The binder covered an exposed strand of a bacterial DUF2442 domain-containing protein, together with the hydrophobic side chains on either side of it and the charged residues at their rim.

Target sequence: MNFSEIPRAKKIEIKDDRLIVELVDGRILIVPLVWYPRLWHATPEERKQFELLADGEIIHWPLIDEDLSVEGLLAGRRSGESPESFSKWRKSRSGRETSDQKMEPDTLIGSG

Starting minibinder, 66 residues: PKTYIYLPMPREKEDGTPFDVLYLIVKDGNELYFDAYKLEGGKVEKVNAEDYVDDEVINIVEEVLQ

Predicted structure:
Amino acid sequence: MNFSEIPRAKKIEIKDDRLIVELVDGRILIVPLVWYPRLWHATPEERKQFELLADGEIIHWPLIDEDLSVEGLLAGRRSGESPESFSKWRKSRSGRETSDQKMEPDTLIGSG
Amino acid sequence: PKTYIYLPMPREKEDGTPFDVLYLIVKDGNELYFDAYKLEGGKVEKVNAEDYVDDEVINIVEEVLQ
Repeated sequence: MNFSEIPRAKKIEIKDDRLIVELVDGRILIVPLVWYPRLWHATPEERKQFELLADGEIIHWPLIDEDLSVEGLLAGRRSGESPESFSKWRKSRSGRETSDQKMEPDTLIGSG
Repeated sequence: PKTYIYLPMPREKEDGTPFDVLYLIVKDGNELYFDAYKLEGGKVEKVNAEDYVDDEVINIVEEVLQ
């Protein structure tokens, strides 16, 4: 089979610890969510609020300001975000910096 | 028609050093065909799928294909 056309997503699903992307040409991508820290730490509501841009070439999550290109997913591209940038984003979105409790979902990779 | 699945999975060496294995799976009728590639340090090396396909990989693929 020759996949010469620009790869385009048609269906997105996040299940367990995987991002599952079905392409228009019938391919299925199953990538680890931990490769995309913003998605990994996002709430279910944030995860399901996505849109397909550029006729399916880009998957955009507006609530977490994350863009993933399908071409990048196929190339094995992970998030290029620095740990510092990610930490700053996490703090800004929580809105609460209290000394009482800092709990994240249990399925997360431990922080370094 | 054939279904092509692209499944990268994080793995660890015996000493805990991380690497990834990319599984390329082809579903052709009732048959599944696996290729595996080791991804480490930006390098890609084809490896023997029989050495890297385990129950976890098979379960993920079957769940997606159900």

All structures and binding effects described here were computed, and none was measured experimentally.

In the starting design, the binder's first strand paired with the target's through backbone hydrogen bonds from Tyr4 and Tyr6 to target Ile28 and Ile30. Binder Thr3, Ile5 and Leu7, with Ile60 and Val64 from the helix, covered a patch formed by target Ile20, Ile28 and Ile30. On the opposite face, binder Tyr6 met target Leu29 and Leu74, while Pro8 met target Val31 and Trp35. Binder Asp20 formed a salt bridge with target Arg78. This design served as the initial lead.

The first variant examined was I5L/E56M, and predicted binding was greatly diminished. Binder Ile5 had rested on target Ile30, whereas Glu56, in the helix, had only grazed target Arg18. The variant could not be placed reliably on the target. Loss of a β-branched, strand-favoring residue was a plausible cause, although the two replacements were not separated.

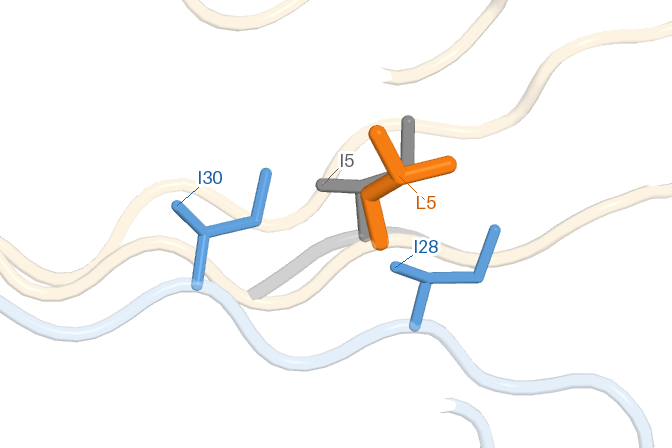
I5L beside target Ile28 and Ile30, with the old side chain in gray, the new one in orange and target residues in blue. The close-ups each come from a single predicted structure, whose polar contacts are dashed; the text follows the consensus of the predictions, so the two can differ.

As long as Y6I/E63D was included, the binder was predicted to outbind the starting design by a wide margin. Binder Ile6 kept the strand pairing and the contact with target Leu29, while giving up the tyrosine's packing and hydrogen bond with target Leu74. In the helix, Asp63 remained near the like charge of target Asp16 but gained a salt bridge to target Lys15. Either that bridge or isoleucine's preference for strands may have helped. This variant became the current lead.

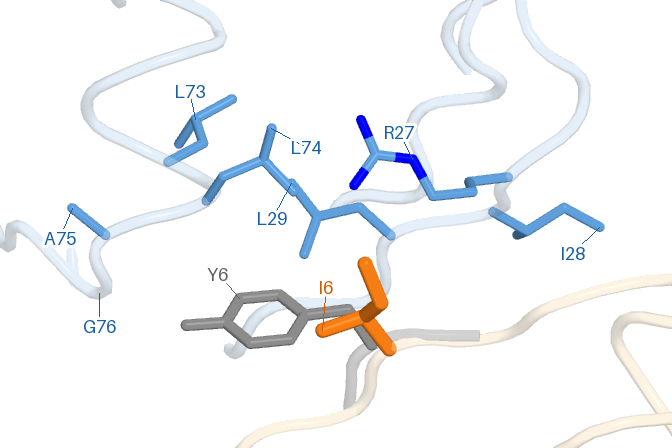
Y6I among target Arg27, Ile28, Leu29 and Leu74.

Once I5Y/I60Q was made, the modelled interaction was severely undermined. Binder Ile5 and Ile60 had both contacted target Ile30, with Ile60 also lying against target Arg18, and no dependable binding mode remained. A bulky ring and a polar amide may both have been poor partners for this aliphatic patch.

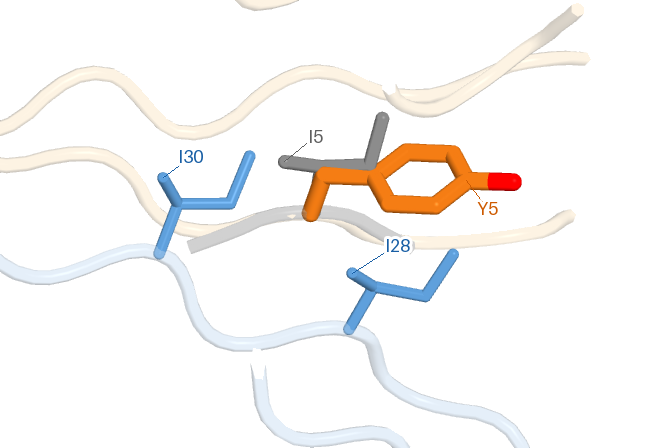
I5Y, superimposed on the earlier design's pose, near target Ile28 and Ile30.

I60Q/D63E rendered the binder far less potent in predicted binding. The replacements altered the helix where it had met target Arg18, Ile30 and Lys15, and the resulting complex was too uncertain to interpret. Because glutamate retained the charge at position 63, the loss of hydrophobic Ile60 was the likelier cause.

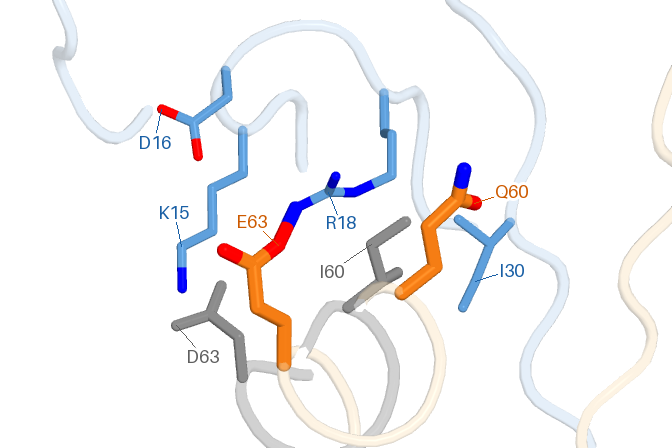
I60Q and D63E with target Lys15, Asp16, Arg18 and Ile30.

For I60K/D63Y, the prediction was a large regression from the current lead. The variant had no well-defined position on the target. Lysine would have put a positive charge near target Arg18, where isoleucine had offered a nonpolar surface, and tyrosine could not reproduce the salt bridge to target Lys15. As in the preceding variant, a polar residue at position 60 was suspect.

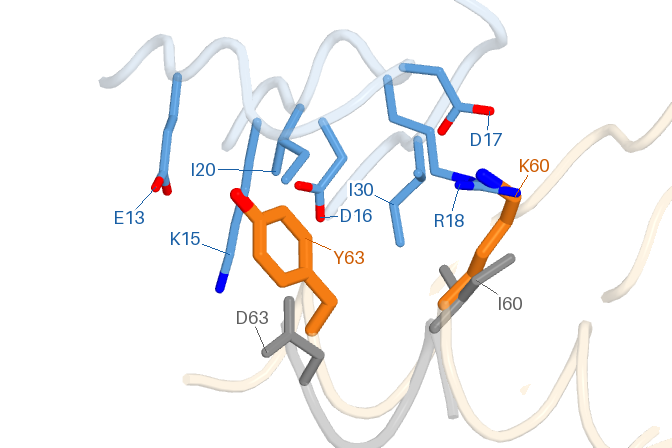
I60K and D63Y, superimposed on the earlier design's pose, near target Lys15, Asp16, Arg18 and Ile30.

With L7E/V64L in place, the binder fell far below the current lead in computed binding. Binder Leu7 had touched target Ile30, and Val64 had nestled among target Ile20, Ile28 and Ile30. New contacts could not be assigned with confidence. A charge beside this nonpolar patch, crowding by the longer leucine, or both could have been responsible.

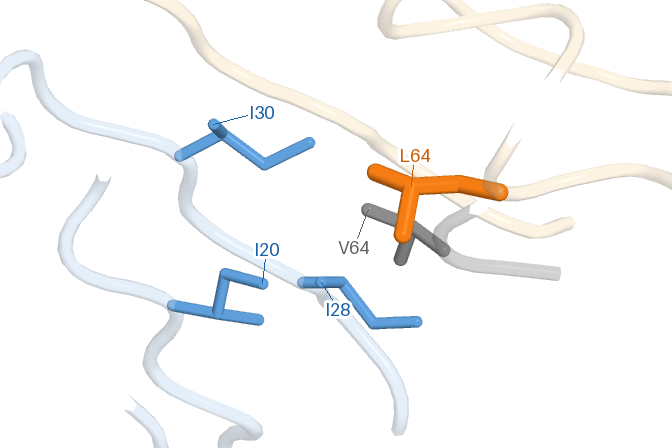
V64L against target Ile20, Ile28 and Ile30.

T3Y/Y4V, early in the first strand, was examined next, and it sharply diminished predicted binding. Binder Tyr3 contacted target Ile28 as threonine had, while Val4 kept the backbone hydrogen bond to that residue and added contact with target Arg27. These contacts did not explain the loss.

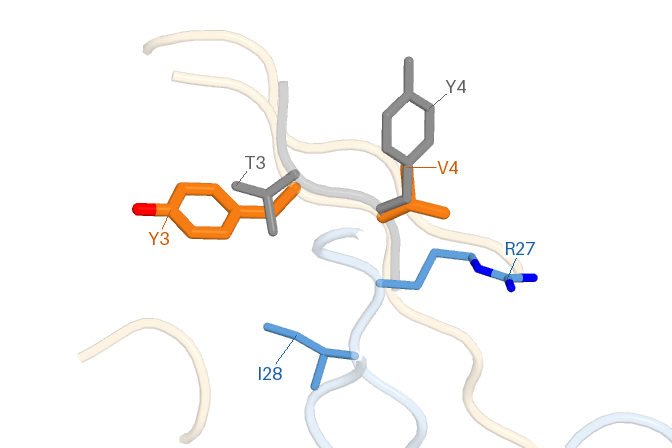
T3Y and Y4V beside target Arg27 and Ile28.

When V64L alone was included, the binder was expected to underperform the current lead by a wide margin. Valine's fit against target Ile20, Ile28 and Ile30 gave way to an unresolved complex. This replacement was therefore sufficient for a large loss without L7E. Since both side chains are hydrophobic, size or shape was the probable constraint.

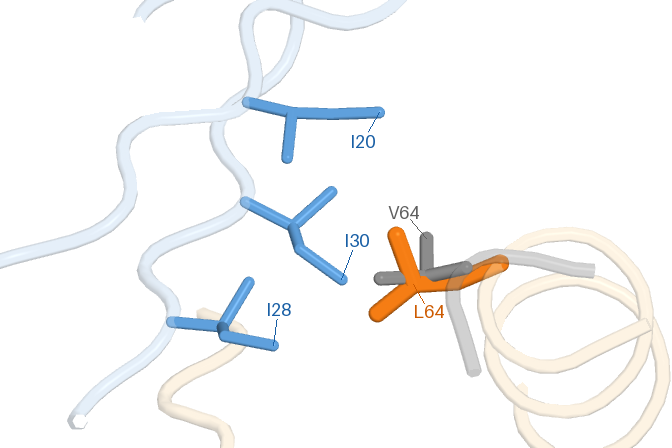
The single replacement V64L with target Ile20, Ile28 and Ile30.

Once I6G/L7Y was made, the predicted interaction was greatly weakened. Binder Ile6 had paired with the target strand and covered target Leu29, and Leu7 had lain against target Ile30. No reliable arrangement emerged for the variant. Glycine may have loosened the strand as well as removing a side chain, but the larger tyrosine could also have contributed.

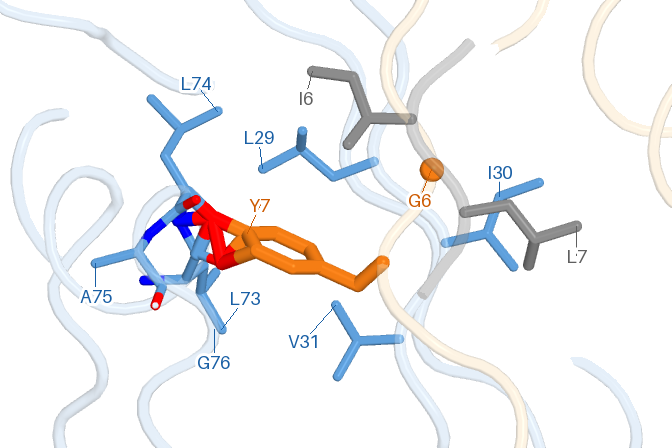
I6G and L7Y near target Leu29, Ile30, Val31 and Leu74.

P8I rendered the binder far more potent in modelled binding. Binder Pro8 had contacted target Val31 and Trp35, whereas Ile8 contacted target Pro32 and Trp35 and formed a backbone hydrogen bond with target Ile30. Proline lacks an amide hydrogen, so the replacement probably helped by extending the strand pairing. Elsewhere, binder Ile5 reached target Ile28, and Asp63 no longer sat close to target Asp16. P8I was carried forward.

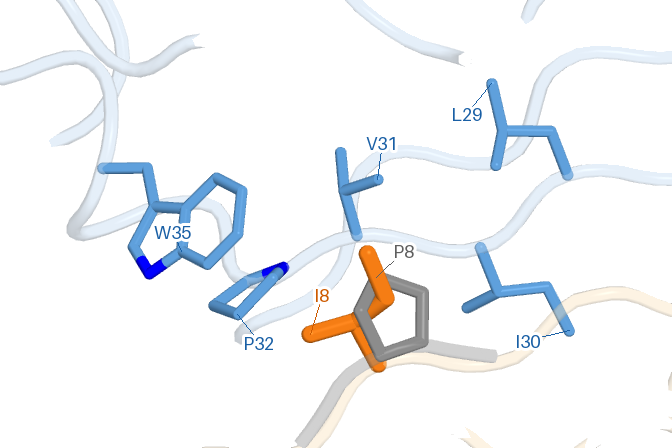
P8I with target Ile30, Val31, Pro32 and Trp35.

For V3 and F8 in place of threonine and isoleucine (T3V/I8F), the prediction was an improvement on the current lead. Binder position 3 only brushed target Ile28, both before and after. Phe8 kept the backbone hydrogen bond and left target Pro32 for a pocket lined by target Leu29, Val31, Trp35, Leu74 and Gly76. Filling this pocket was the likelier source of the gain, although I8F was not tested alone. Both replacements entered the current lead.

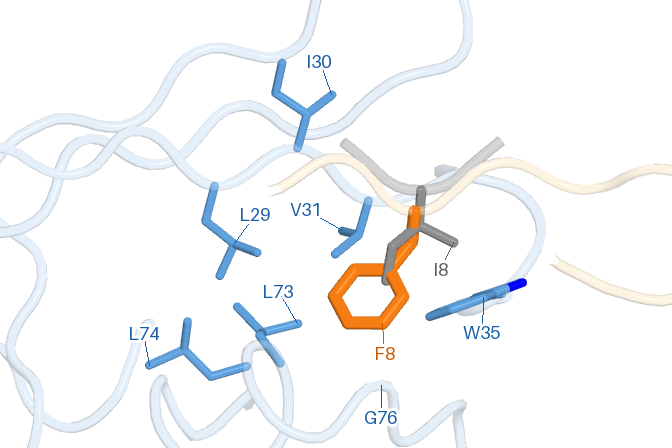
I8F among target Leu29, Val31, Trp35, Leu74 and Gly76.

With Y4V/F8T in place, the binder was predicted to underperform the current lead. Both positions kept their backbone hydrogen bonds, and Val4 added contact with target Arg27. Thr8, however, lay against only target Pro32 and Trp35. The small polar side chain probably left the pocket underfilled, though a cost from Y4V was not excluded.

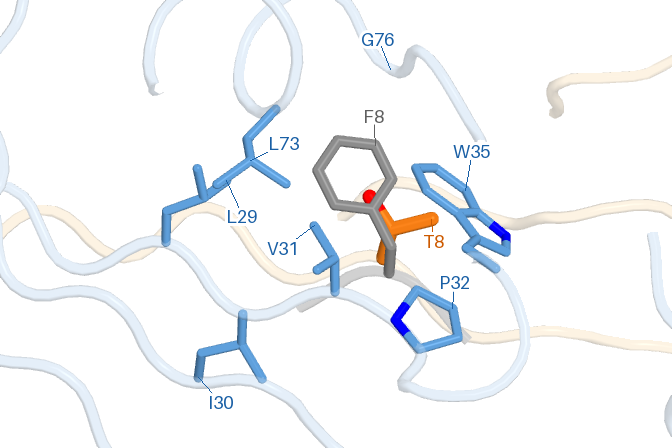
F8T near target Leu29, Val31, Pro32 and Trp35.

When I6L/F8Y was examined, computed binding was essentially unaffected. Binder Leu6 maintained the strand pairing but exchanged target Leu29 for Arg27 and Leu74. Tyr8 retained the contacts of phenylalanine and added hydrogen bonds to the backbone of target Leu74 and Gly76. Those bonds may merely have repaid the cost of desolvating the hydroxyl. The current lead was kept.

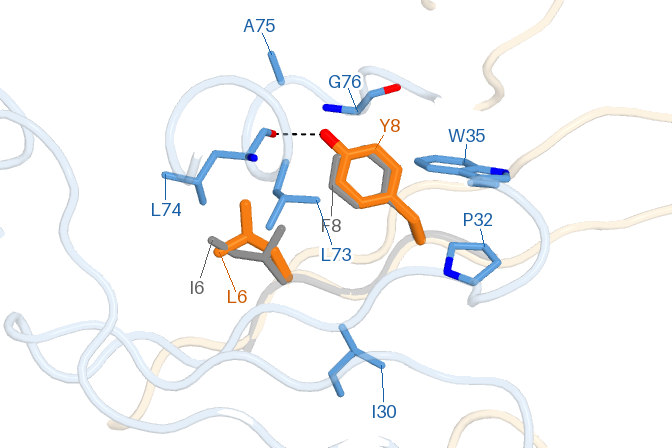
I6L and F8Y with target Ile30, Trp35, Leu74 and Gly76.

As long as D63E was the only replacement, the binder was expected to track the current lead closely. The longer Glu63 kept the salt bridge to target Lys15 and added one to target Arg18, but also approached target Asp16, so attraction and repulsion may have cancelled. It was not adopted. This neutral reversal suggested that Y6I had supplied most of the gain from Y6I/E63D, although the background had since changed.

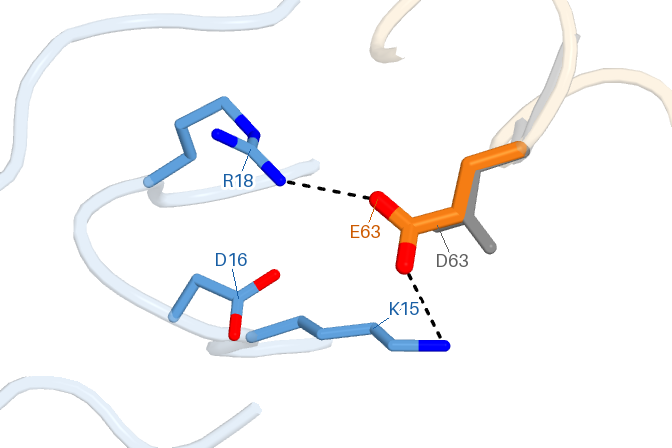
D63E beside target Lys15, Asp16 and Arg18.

Once V3A/D63Y was made, the modelled interaction was preserved at about the level of the current lead, which was retained. Binder Ala3 made no persistent target contact. Tyr63 traded the salt bridge for packing against target Glu13, Lys15 and Ile20 and a hydrogen bond to Glu13. Binder Glu56 gained a salt bridge to target Arg18 and Val64 reached target Ile20, while Ile5 lost target Ile28. Neither Val3 nor an acid at position 63 appeared essential.

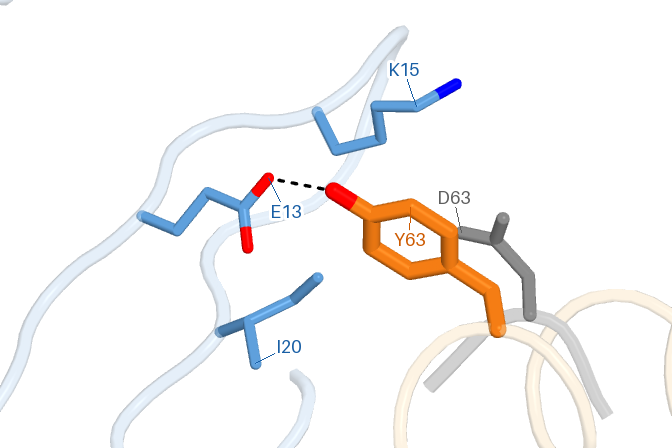
D63Y with target Glu13, Lys15 and Ile20.

Y4R/D63E rendered the binder neither more nor less potent in predicted binding, and was not carried forward. Binder Arg4 kept the backbone hydrogen bond to target Ile28 and lay against target Arg27 despite their shared charge. Glu63 behaved as it had alone. Position 4 thus seemed not to require an aromatic ring.

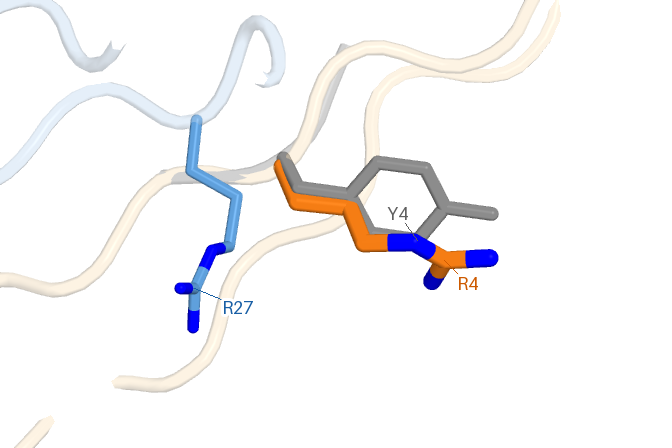
Y4R beside target Arg27.

For D63E/V64A, the prediction was no appreciable change, and the current lead stood. Binder Glu63 again bridged target Lys15 and Arg18, while Ala64 only skimmed target Ile28 and Ile30, which valine had contacted firmly. Taken with V64L, tested on an earlier lead, this suggested that position 64 tolerated lost volume better than added volume.

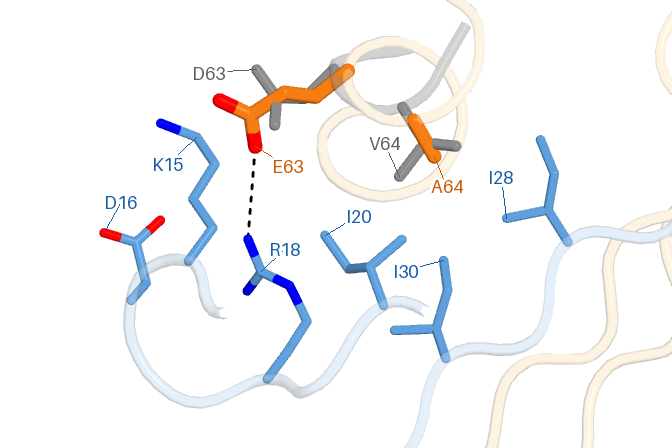
D63E and V64A near target Lys15, Arg18, Ile28 and Ile30.

With I6Y/F8M in place, the binder fell far short of the current lead in predicted binding. Binder Tyr6 kept the pairing and the contact with target Leu29, and added target Arg27. Met8 touched target Val31, Pro32 and Trp35 but no longer reached Leu29, Leu74 or Gly76, and binder Asp20 lost contact with target Trp35. Poorer pocket filling and the return of tyrosine may both have contributed.

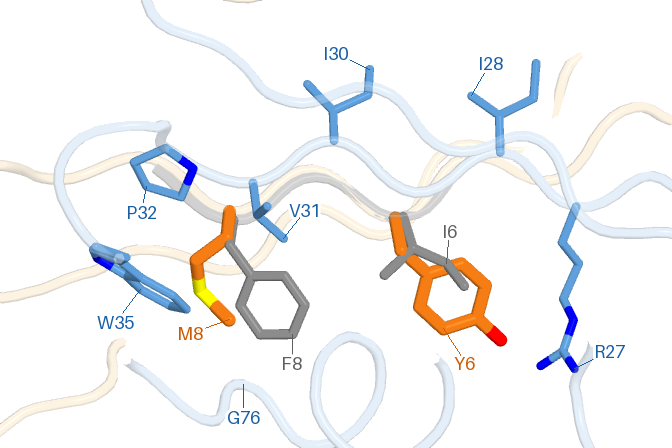
I6Y and F8M with target Arg27, Val31, Pro32 and Trp35.

The best design overall carried T3V/Y6I/P8F/E63D. It had a confidently modelled interface and was predicted to bind far better than the starting design.

Final sequence: PKVYIILFMPREKEDGTPFDVLYLIVKDGNELYFDAYKLEGGKVEKVNAEDYVDDEVINIVEDVLQ

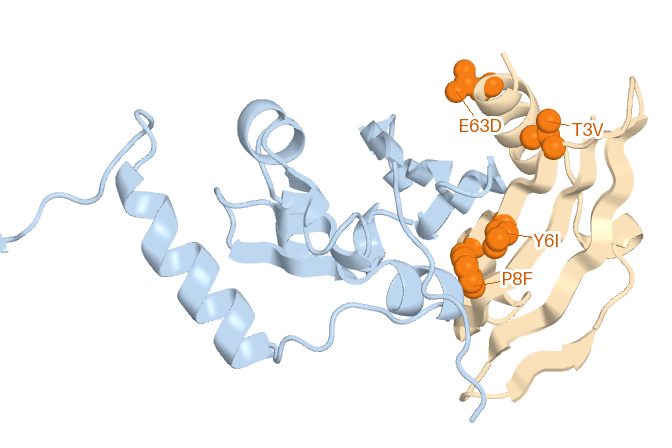
The final complex, with the target in pale blue, the binder in pale orange and side chains that differ from the start as orange spheres.

The predictions favored a binder strand whose backbone paired with target Ile28 and Ile30 through positions 4, 6 and 8. Position 8 did best with phenylalanine or tyrosine in the pocket beside target Trp35, and position 6 with isoleucine or leucine. On the other face, the favored designs kept aliphatic Ile5, Leu7 and Ile60 around target Ile30 and Arg18, with a small residue, valine or alanine, at position 64. Binder position 63 was permissive, accepting aspartate, glutamate or tyrosine. The clearest features to avoid were proline at position 8 and leucine at position 64. Evidence from paired replacements also weighed against polar residues at positions 7 and 60, replacing Ile5, valine at position 4, glycine or tyrosine at position 6, and threonine or methionine at position 8.